A phenylalanine stands out from a helix of the Paenibacillus transcription antiterminator BglG, offering a flat, oily face to a binder. Nearby are a tyrosine, an arginine and an extended loop whose backbone can pair with a strand.

The target sequence is: MSESNPFMIQRVISNNAVLVSLENSNKEIVLMGKGLGFGAKTGMTLLPSDPRIEKKFRIDGEESRNQFKALAEQVDPKVLDVSQEIISLITTEFNSELNEQIFIALPSHIQFALYRLENQIDIANPFIYEIQALHSKEFALAQKAADLIEKKFNIDIPETEVGFLAMHIQSAVCHISVGNIVKWTHVIQDAVALIEEERGFKIPRSSLDYIRLITHLRFAIERLTDGQKSPNPFVSQLRDLKEEYALGLKIGKLLEERLGVSVSDDEIGYVVMHLYRLFQHYGKKG

The starting design, a 66-residue minibinder, is: MKDYLLARKGNFEILLDSSFKVNLTKDGKVIATIEQEEYFDGNFSEESLKKFREFLEKFRREYGKR

Folding the sequences together gives this model.
Amino acid sequence: MSESNPFMIQRVISNNAVLVSLENSNKEIVLMGKGLGFGAKTGMTLLPSDPRIEKKFRIDGEESRNQFKALAEQVDPKVLDVSQEIISLITTEFNSELNEQIFIALPSHIQFALYRLENQIDIANPFIYEIQALHSKEFALAQKAADLIEKKFNIDIPETEVGFLAMHIQSAVCHISVGNIVKWTHVIQDAVALIEEERGFKIPRSSLDYIRLITHLRFAIERLTDGQKSPNPFVSQLRDLKEEYALGLKIGKLLEERLGVSVSDDEIGYVVMHLYRLFQHYGKKG
Amino acid sequence: MKDYLLARKGNFEILLDSSFKVNLTKDGKVIATIEQEEYFDGNFSEESLKKFREFLEKFRREYGKR
């Protein structure tokens, strides 16, 4: 018990995943890593120091156990293998600890994506410009991930699906759920639409003005959901920009209602600063 | 009011609505709703998976292999 006991392999899940137990315990652990399952058999042992081990996932609770059992039993082993290759690629590129949920979410997503593609249900991605602009490193890595999937399954992965792969990569790196990334991006799009509707102009989605606007909205949402403070020493002067300030308040209310956050006057001030610049460029007098 | 298109083929659509639900529609009429987390993660509850399978069967009958 005080010594480092070997893991005993209880089941080989895929070439890159094994279910193990400690020899002195009934506790089950899922080990993931490139090649861990290759040539492995039930009853073999692994040292805890095995350098192939990239992730240990304990199955302590009923919910976690059920999630992984469903994954191991219902997901194509080839999907599990390519998912591990992609996770290794992310780890190498970002050289950081990933959000552990990716080990479950990415295989599930890839299997569903393949199911959609096989049934000729191509995915539109309404957030593709934001992903490419705000998360170019994750998007580039998602293209490499798509290449791995295409080679493994002999299928074409559309750019819209590359965008959703990029969201999963972002989730893993930034420790934000994919659901929250989708939610935040949806709300940003709604805020842009509110600005366009109120002012009667269209912001080209490939423009620097659009990129700047959505970048600031994204960081504002991150600060607000993390409870960070962002003092704005010019907030009182910014109230004098009547049209920009009124619209800033509407955007602040949208964020509060859709995301369940509180938006300070300081944060509204930053939005107003961006609206002022935007109005100078697209300047409508009515 | 801002629905975002996630997929379309013919008169069938998959839409993300302002309440963060994924709506499965035919001819603009919602025939099933799925949680966005289930859809984007591909990790469906049994009930949601049944709804999605029924949607796809209707889709296949109209747009099958031709």
């Amino acid at each position: 018990m005080s010594e480092s006991n070997p893991f005993m392999i209880q089941r080989v899940i895929s070439n890159n995943a094994v279910l193990v137990s400690l020899e002195n315990s009934n506790k089950e652990i899922v080990l993931m890593g490139k090649g861990l399952g290759f040539g492995a058999k039930t009853g073999m042992t692994l040292l805890p120091s095995d350098p192939r081990i990239e992730k240990k996932f304990r199955i302590d609770g009923e919910e976690s156990r059920n999630q992984f059992k469903a994954l191991a039993e219902q997901v194509d082993p080839k999907v599990l293998d390519v998912s591990q290759e992609i996770i290794s690629l992310i780890t190498t590129e970002f050289n950081s600890e990933l959000n552990e949920q990716i080990f479950i979410a990415l295989p599930s997503h890839i299997q569903f994506a393949l199911y959609r593609l096989e049934n000729q249900i191509d995915i539109a991605n309404p957030f593709i410009y934001e992903i490419q602009a705000l998360h170019s490193k994750e998007f580039a890595l998602a293209q490499k991930a798509a290449d791995l999937i295409e080679k493994k399954f002999n299928i074409d992965i559309p750019e819209t699906e590359v965008g959703f792969l990029a969201m999963h990569i972002q989730s893993a790196v930034c420790h934000i759920s994919v659901g929250n990334i989708v939610k935040w991006t949806h709300v940003i799009q709604d805020a842009v639409a509110l600005i366009e509707e109120e002012r009667g102009f269209k912001i080209p989605r490939s423009s620097l003005d659009y990129i700047r606007l959505i970048t600031h909205l994204r960081f504002a949402i991150e600060r607000l959901t993390d409870g960070q403070k962002s003092p704005n020493p010019f907030v009182s002067q910014l109230r004098d920009l009547k049209e920009e300030y009124a619209l800033g308040l509407k955007i602040g209310k949208l964020l509060e209602e859709r995301l369940g956050v509180s938006v300070s006057d300081d944060e509204i001030g930053y939005v107003v600063m961006h609206l002022y610049r935007l109005f100078q460029h697209y300047g409508k007098k009515g | 009011m801002k629905d975002y298109l996630l997929a379309r083929k013919g008169n069938f659509e998959i839409l993300l609505d302002s309440s963060f639900k994924v709506n499965l529609t035919k001819d603009g009429k919602v025939i099933a709703t799925i949680e966005q987390e289930e859809y984007f993660d591909g990790n469906f509850s049994e009930e949601s998976l049944k709804k999605f399978r029924e949607f796809l069967e209707k889709f296949r009958r109209e747009y099958g292999k031709r």

All structures and effects on binding here are computed, not measured, and may be mistaken.

The binder's first strand lies along that loop, with its L6 hydrogen-bonded to target A124, backbone to backbone. Its helices cover target F112 (that phenylalanine), Y115 and V182, while its other strands reach target H186. Each round mutates the template, meaning the best design so far.

## Round 1: Q36Y

Q36Y leaves predicted binding about the same. In the binder's first helix, both residues touch target G179 and hydrogen-bond to its backbone. The ring also reaches target V182, to no evident benefit, and the template keeps Q36.

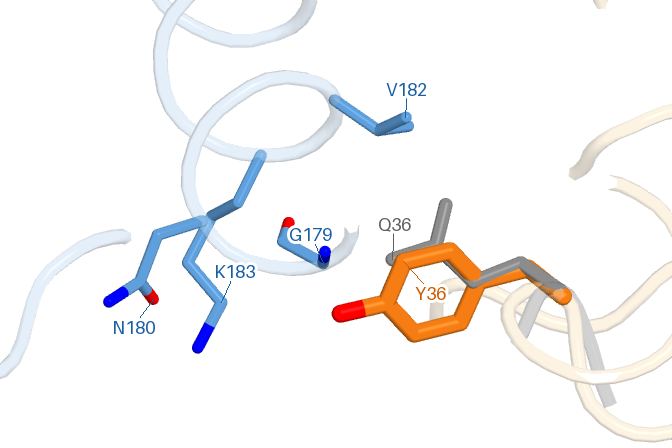
Q36Y is shown near target G179 and V182, with the old side chain gray, the new one orange and target residues blue. In every panel, a dashed line is a polar contact in that particular model; some don't hold up in repeat predictions, and the text doesn't count them.

## Round 2: A7I

A7I is predicted to bind worse and is set aside. On the first strand, A7 only grazes the target loop from I121 to A124. The variant cannot be placed reliably, but a bulky, branched side chain may not fit so close to the paired backbones.

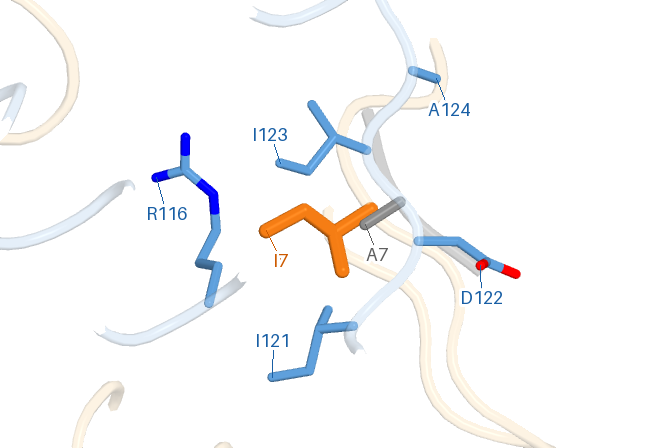
A7I is shown beside target R116 and I121 through A124.

## Round 3: F44V

With F44V, the prediction hardly moves, so F44 stays. Neither side chain holds a consistent target contact from this binder loop, which probably explains the indifference.

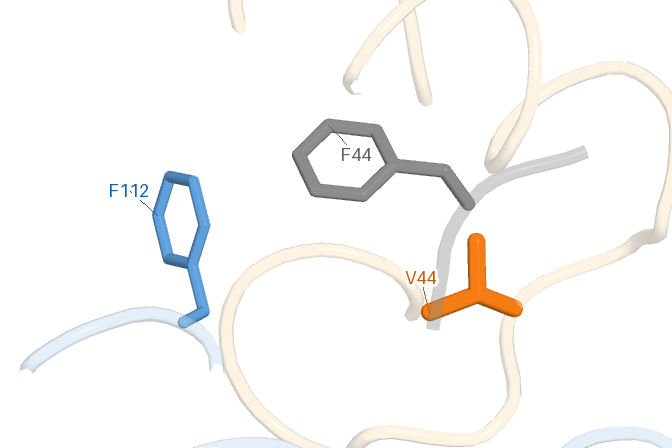
F44V is shown with target F112.

## Round 4: L6V/Y39L

L6V/Y39L comes out behind in the prediction and is dropped. In the template, L6 supplements its backbone bond by resting against target P126, and Y39 in the first helix meets target F112. Shorter side chains could weaken either contact, but the variant's placement is uncertain and the mutations cannot be judged separately.

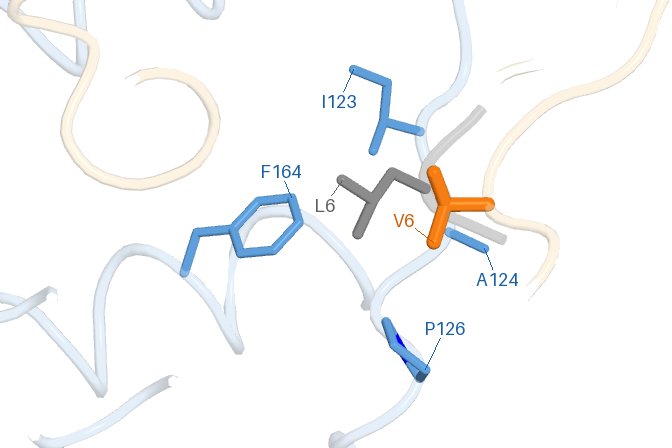
L6V is shown among target I123, A124, P126 and F164.

## Round 5: Y39R/L56H

The modelled interface deteriorates with Y39R/L56H, and the template stands. Binder Y39 and L56, one on each helix, lie against target F112 and Y115, respectively. No dependable arrangement emerges for the variant. Arginine might repel target R116, or the more polar histidine might cover Y115 less well.

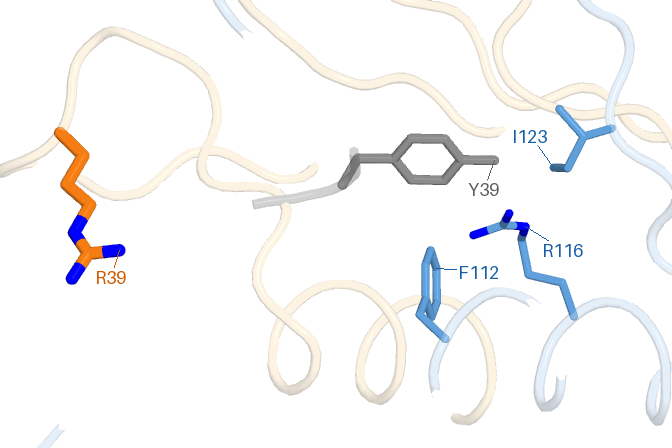
Y39R is shown near target F112, R116 and I123, with the variant laid onto the earlier design's pose.

## Round 6: L16P/F20Y

L16P/F20Y is predicted to bind worse and is not kept. L16 on the second strand touches target F127 and H186, while F20 on the third meets target K183, H186, V187 and R258. The variant's contacts are uncertain. Proline lacks a backbone NH and often disrupts sheets, making it a plausible cause, though the tyrosine cannot be excluded.

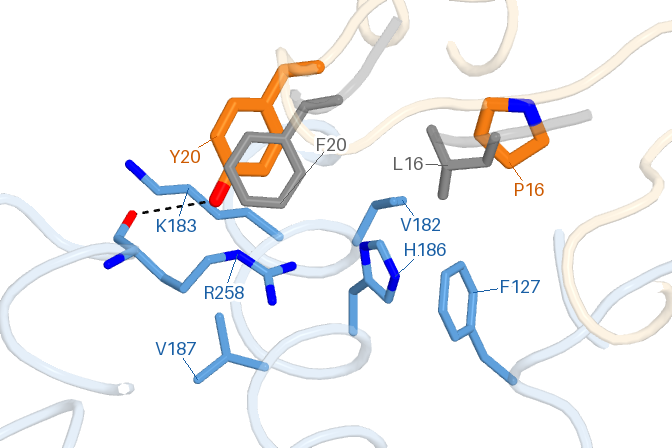
L16P/F20Y is shown with target F127, K183, H186 and R258.

## Round 7: L5V/L56Y

L5V/L56Y comes out ahead in the prediction and becomes the template. V5 touches target A124, as L5 does. On the second helix, where L56 meets only target Y115, Y56 spans F112, Y115 and R116 and hydrogen-bonds to that arginine. Elsewhere, binder Y39 and R53 gain hydrogen bonds to target R116 and Q74, respectively, and binder F59 reaches target N119.

Tyrosine combines a broad ring with a polar tip, a sensible match for this aromatic and charged patch. The contacts point to Y56, but no variant separates its contribution from that of V5.

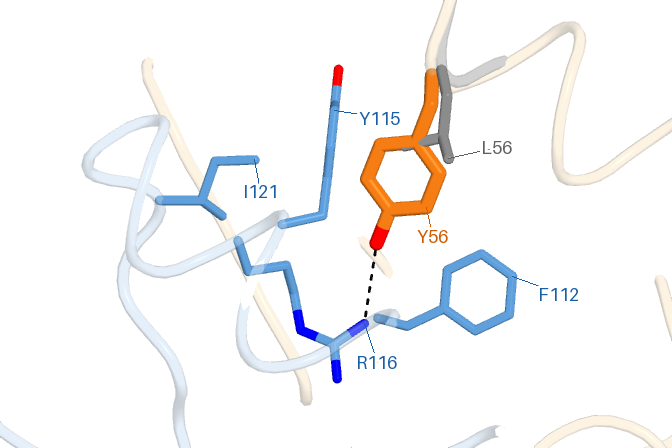
L56Y is shown with target F112, Y115 and R116, with the old binder laid onto the new pose.

## Round 8: K9Y/R60W

K9Y/R60W is predicted to bind far worse and is discarded. K9 on the first strand hydrogen-bonds to the backbone of target N119 and leans on I121, whereas R60 on the second helix just brushes target Y115. Losing the lysine's bond or crowding this edge with two rings could be responsible, though there is no reliable model of the variant complex to check.

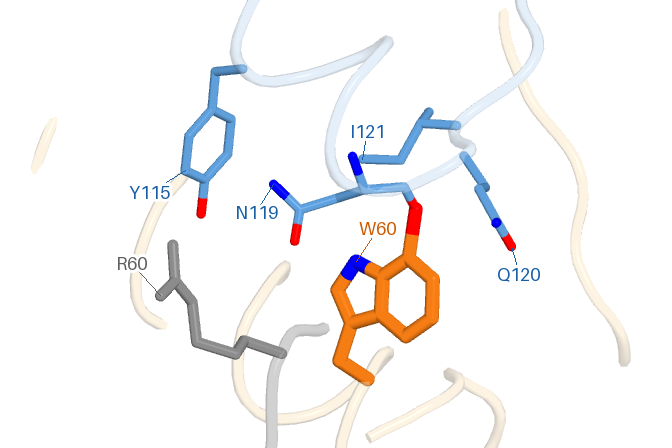
R60W is shown near target Y115, N119, Q120 and I121.

## Round 9: D41N

D41N falls behind in the prediction, so D41 remains. Both residues hydrogen-bond from the first helix to the backbone of target V178 and G179. Elsewhere, binder K9 gains contact with target Q120, but binder E37 loses a salt bridge to target K183 and binder R53 its bond to target Q74. A charged carboxylate may partner backbone NH groups better than a neutral amide does.

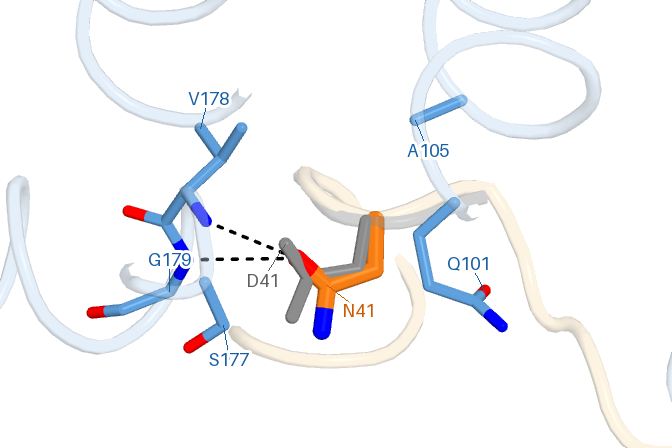
D41N is shown beside target S177, V178 and G179.

## Round 10: Y39D

Under Y39D, the modelled interface deteriorates sharply. The template's Y39, which is retained, hydrogen-bonds to target R116, while the variant has no convincing placement. An acid beside arginine sounds attractive, but aspartate may be too short to reach and costly to shield from water.

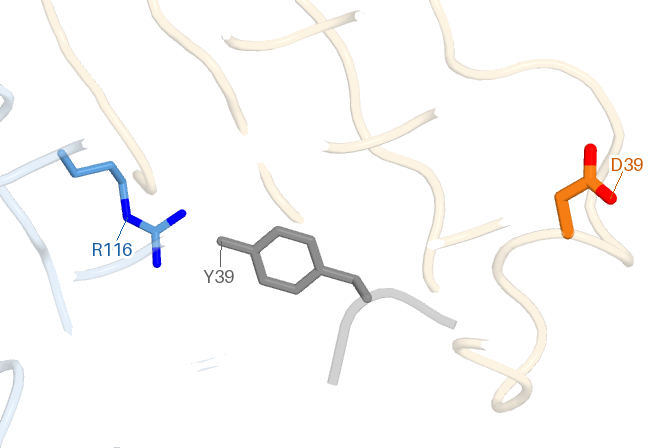
Y39D is shown with target R116, with the variant laid onto the earlier design's pose.

## Round 11: F59I

F59I is predicted to bind far better and joins the template. On the second helix, I59 keeps the contact with target I121 and gives up target N119. Binder K9, Q36 and L49 gain contacts with target Q120, G179 and F112, respectively, although the salt bridge from binder E37 to target K183 disappears.

The smaller side chain may let the whole binder settle more closely. That salt bridge is also lost with D41N, so its loss alone is a poor guide to the outcome.

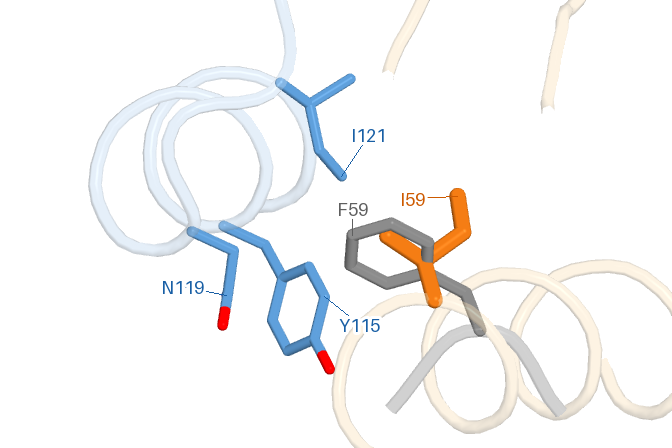
F59I is shown near target Y115, N119 and I121.

## Round 12: Y56I/E57Q

Y56I/E57Q comes out far behind in the prediction and is rejected. Binder Y56 touches target F112, Y115, R116 and I121, with hydrogen bonds to Y115 and R116, whereas I56 merely rests on Y115. Next door, binder Q57 loses the hydrogen bond that E57 makes to target Y115. This fits an important role for Y56, but either mutation may contribute.

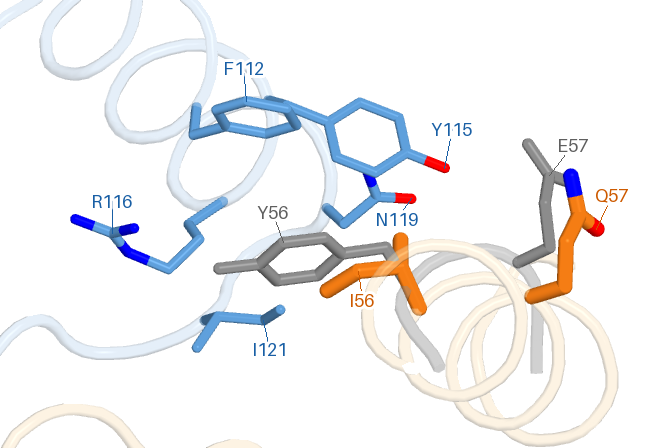
Y56I/E57Q is shown with target F112, Y115, R116 and I121.

## Round 13: A7G

A7G is predicted to bind much worse, and alanine stays. Both residues only skim the target loop, so their direct contacts explain little. However, binder Y56 loses its hydrogen bonds to target Y115 and R116, and binder K9 trades its bond to the backbone of target Q120 for another to that residue. Glycine may loosen the strand. Taken with A7I, this suggests a position that needs a small residue without extra flexibility.

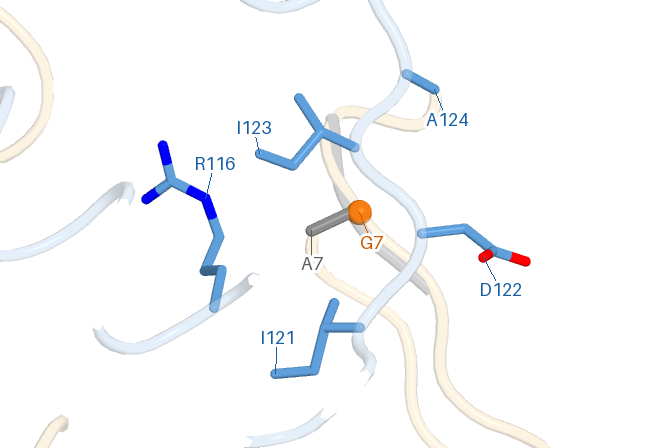
A7G is shown beside target R116 and I121 through A124.

## Round 14: L6W/L49W

The modelled interface deteriorates greatly with L6W/L49W, and both leucines are kept. Binder W6 preserves the backbone bond to target A124 and spreads beyond P126 to N125, F127, F164, M167 and V182. On the second helix, W49 touches target Q74 as well as F112.

Binder M1 and Y4 also gain contacts, but V5 loses target A124 and L16 loses target F127. One or both tryptophans may displace their neighbours, so more contact need not mean a better fit.

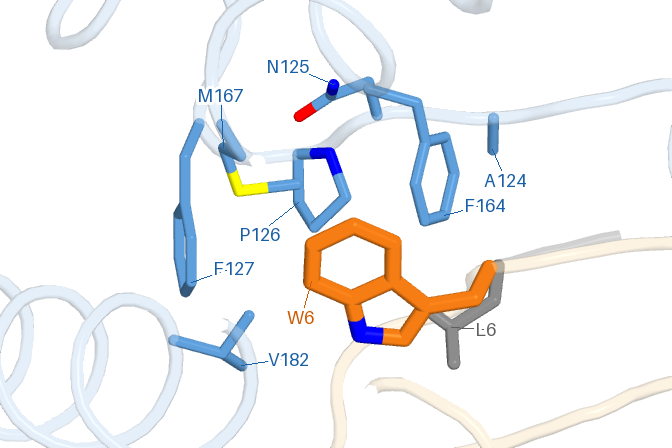
L6W is shown among target A124, P126, F127, F164 and V182.

## Round 15: M1R

M1R finishes about level in the prediction and is not adopted. The binder's terminal methionine touches target D190, yet arginine forms no lasting contact despite the opposite charge. A mobile chain end may be a poor anchor for a salt bridge.

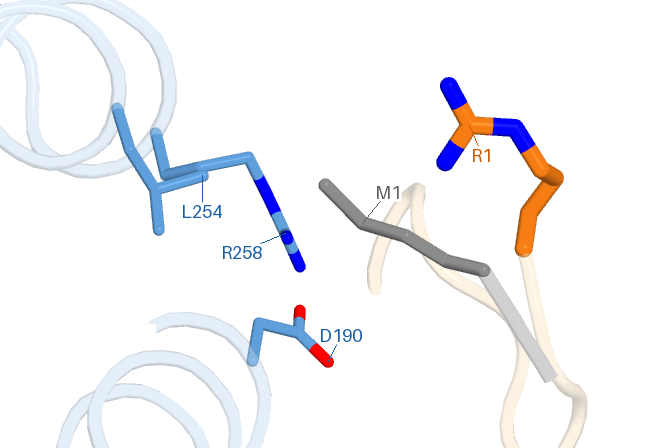
M1R is shown near target D190, L254 and R258.

## Round 16: F20S/F52I

With F20S/F52I, the modelled interface improves, and both mutations enter the template. On the third strand, S20 gives up the ring's contacts with target H186, V187 and R258 and scarcely reaches K183. On the second helix, I52 still meets target F112. Binder Y4 gains target F127, while binder Q36 stops resting against target G179.

The contacts do not readily explain the gain. Removing either ring might ease crowding, but neither mutation is tested alone.

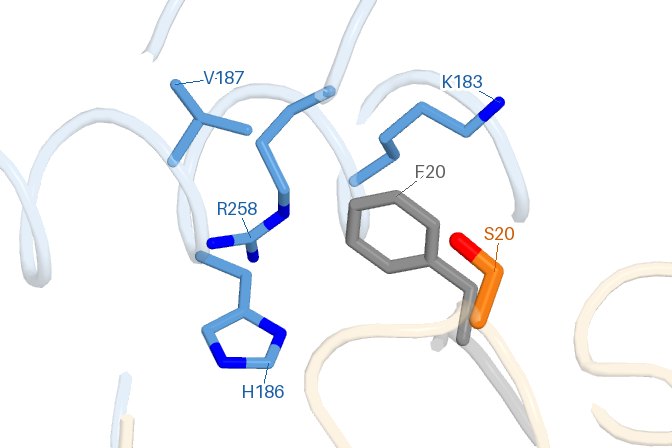
F20S is shown with target K183, H186, V187 and R258.

## Round 17: Y4K

Predicted binding is essentially unchanged by Y4K, so Y4 stays. On the first strand, lysine keeps the contacts with target P126 and H186 and the hydrogen bond to Q189, but loses the packing against F127 and Q189 and the bond to D190. Its long carbon chain and polar tip may replace enough of the tyrosine.

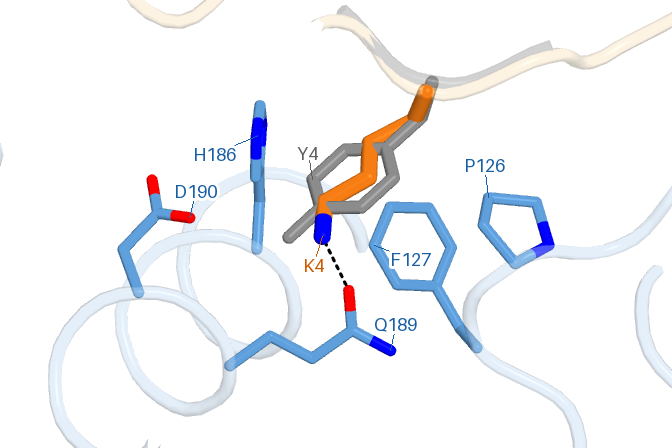
Y4K is shown with target P126, F127, H186, Q189 and D190.

## What this target wants

The best design carries L5V/F20S/F52I/L56Y/F59I. It has a confidently modelled interface and is predicted to bind far better than the start.

Its sequence is: MKDYVLARKGNFEILLDSSSKVNLTKDGKVIATIEQEEYFDGNFSEESLKKIREFYEKIRREYGKR

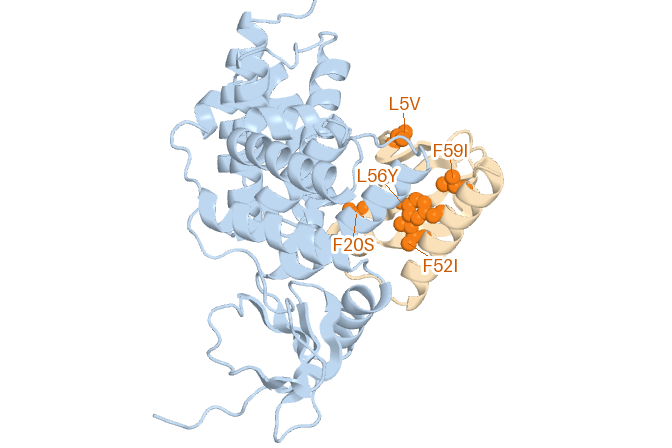
The whole final complex is shown with the target pale blue, the binder pale orange and side chains that differ from the start as orange spheres.

The predictions favor a binder strand paired with the target loop, through backbone bonds from L6 and R8 to target A124 and D122. Between them, alanine is preferred to both glycine and isoleucine.

Around target F112, Y115 and R116, they favor tyrosines at binder positions 39 and 56, supported by medium-sized hydrophobic residues at 49 and 52, although the evidence for 49, 52 and 56 comes from paired mutations. Single mutations support isoleucine over phenylalanine at binder position 59, against target I121, and aspartate over asparagine at 41, against the backbone of target V178 and G179.

Binder positions 1, 4, 36 and 44 tolerate the substitutions tried, and 20 does not need a ring. The predictions discourage aspartate at 39 and, less directly, proline in the second strand or added aromatic bulk at 6 and 49 or at 9 and 60.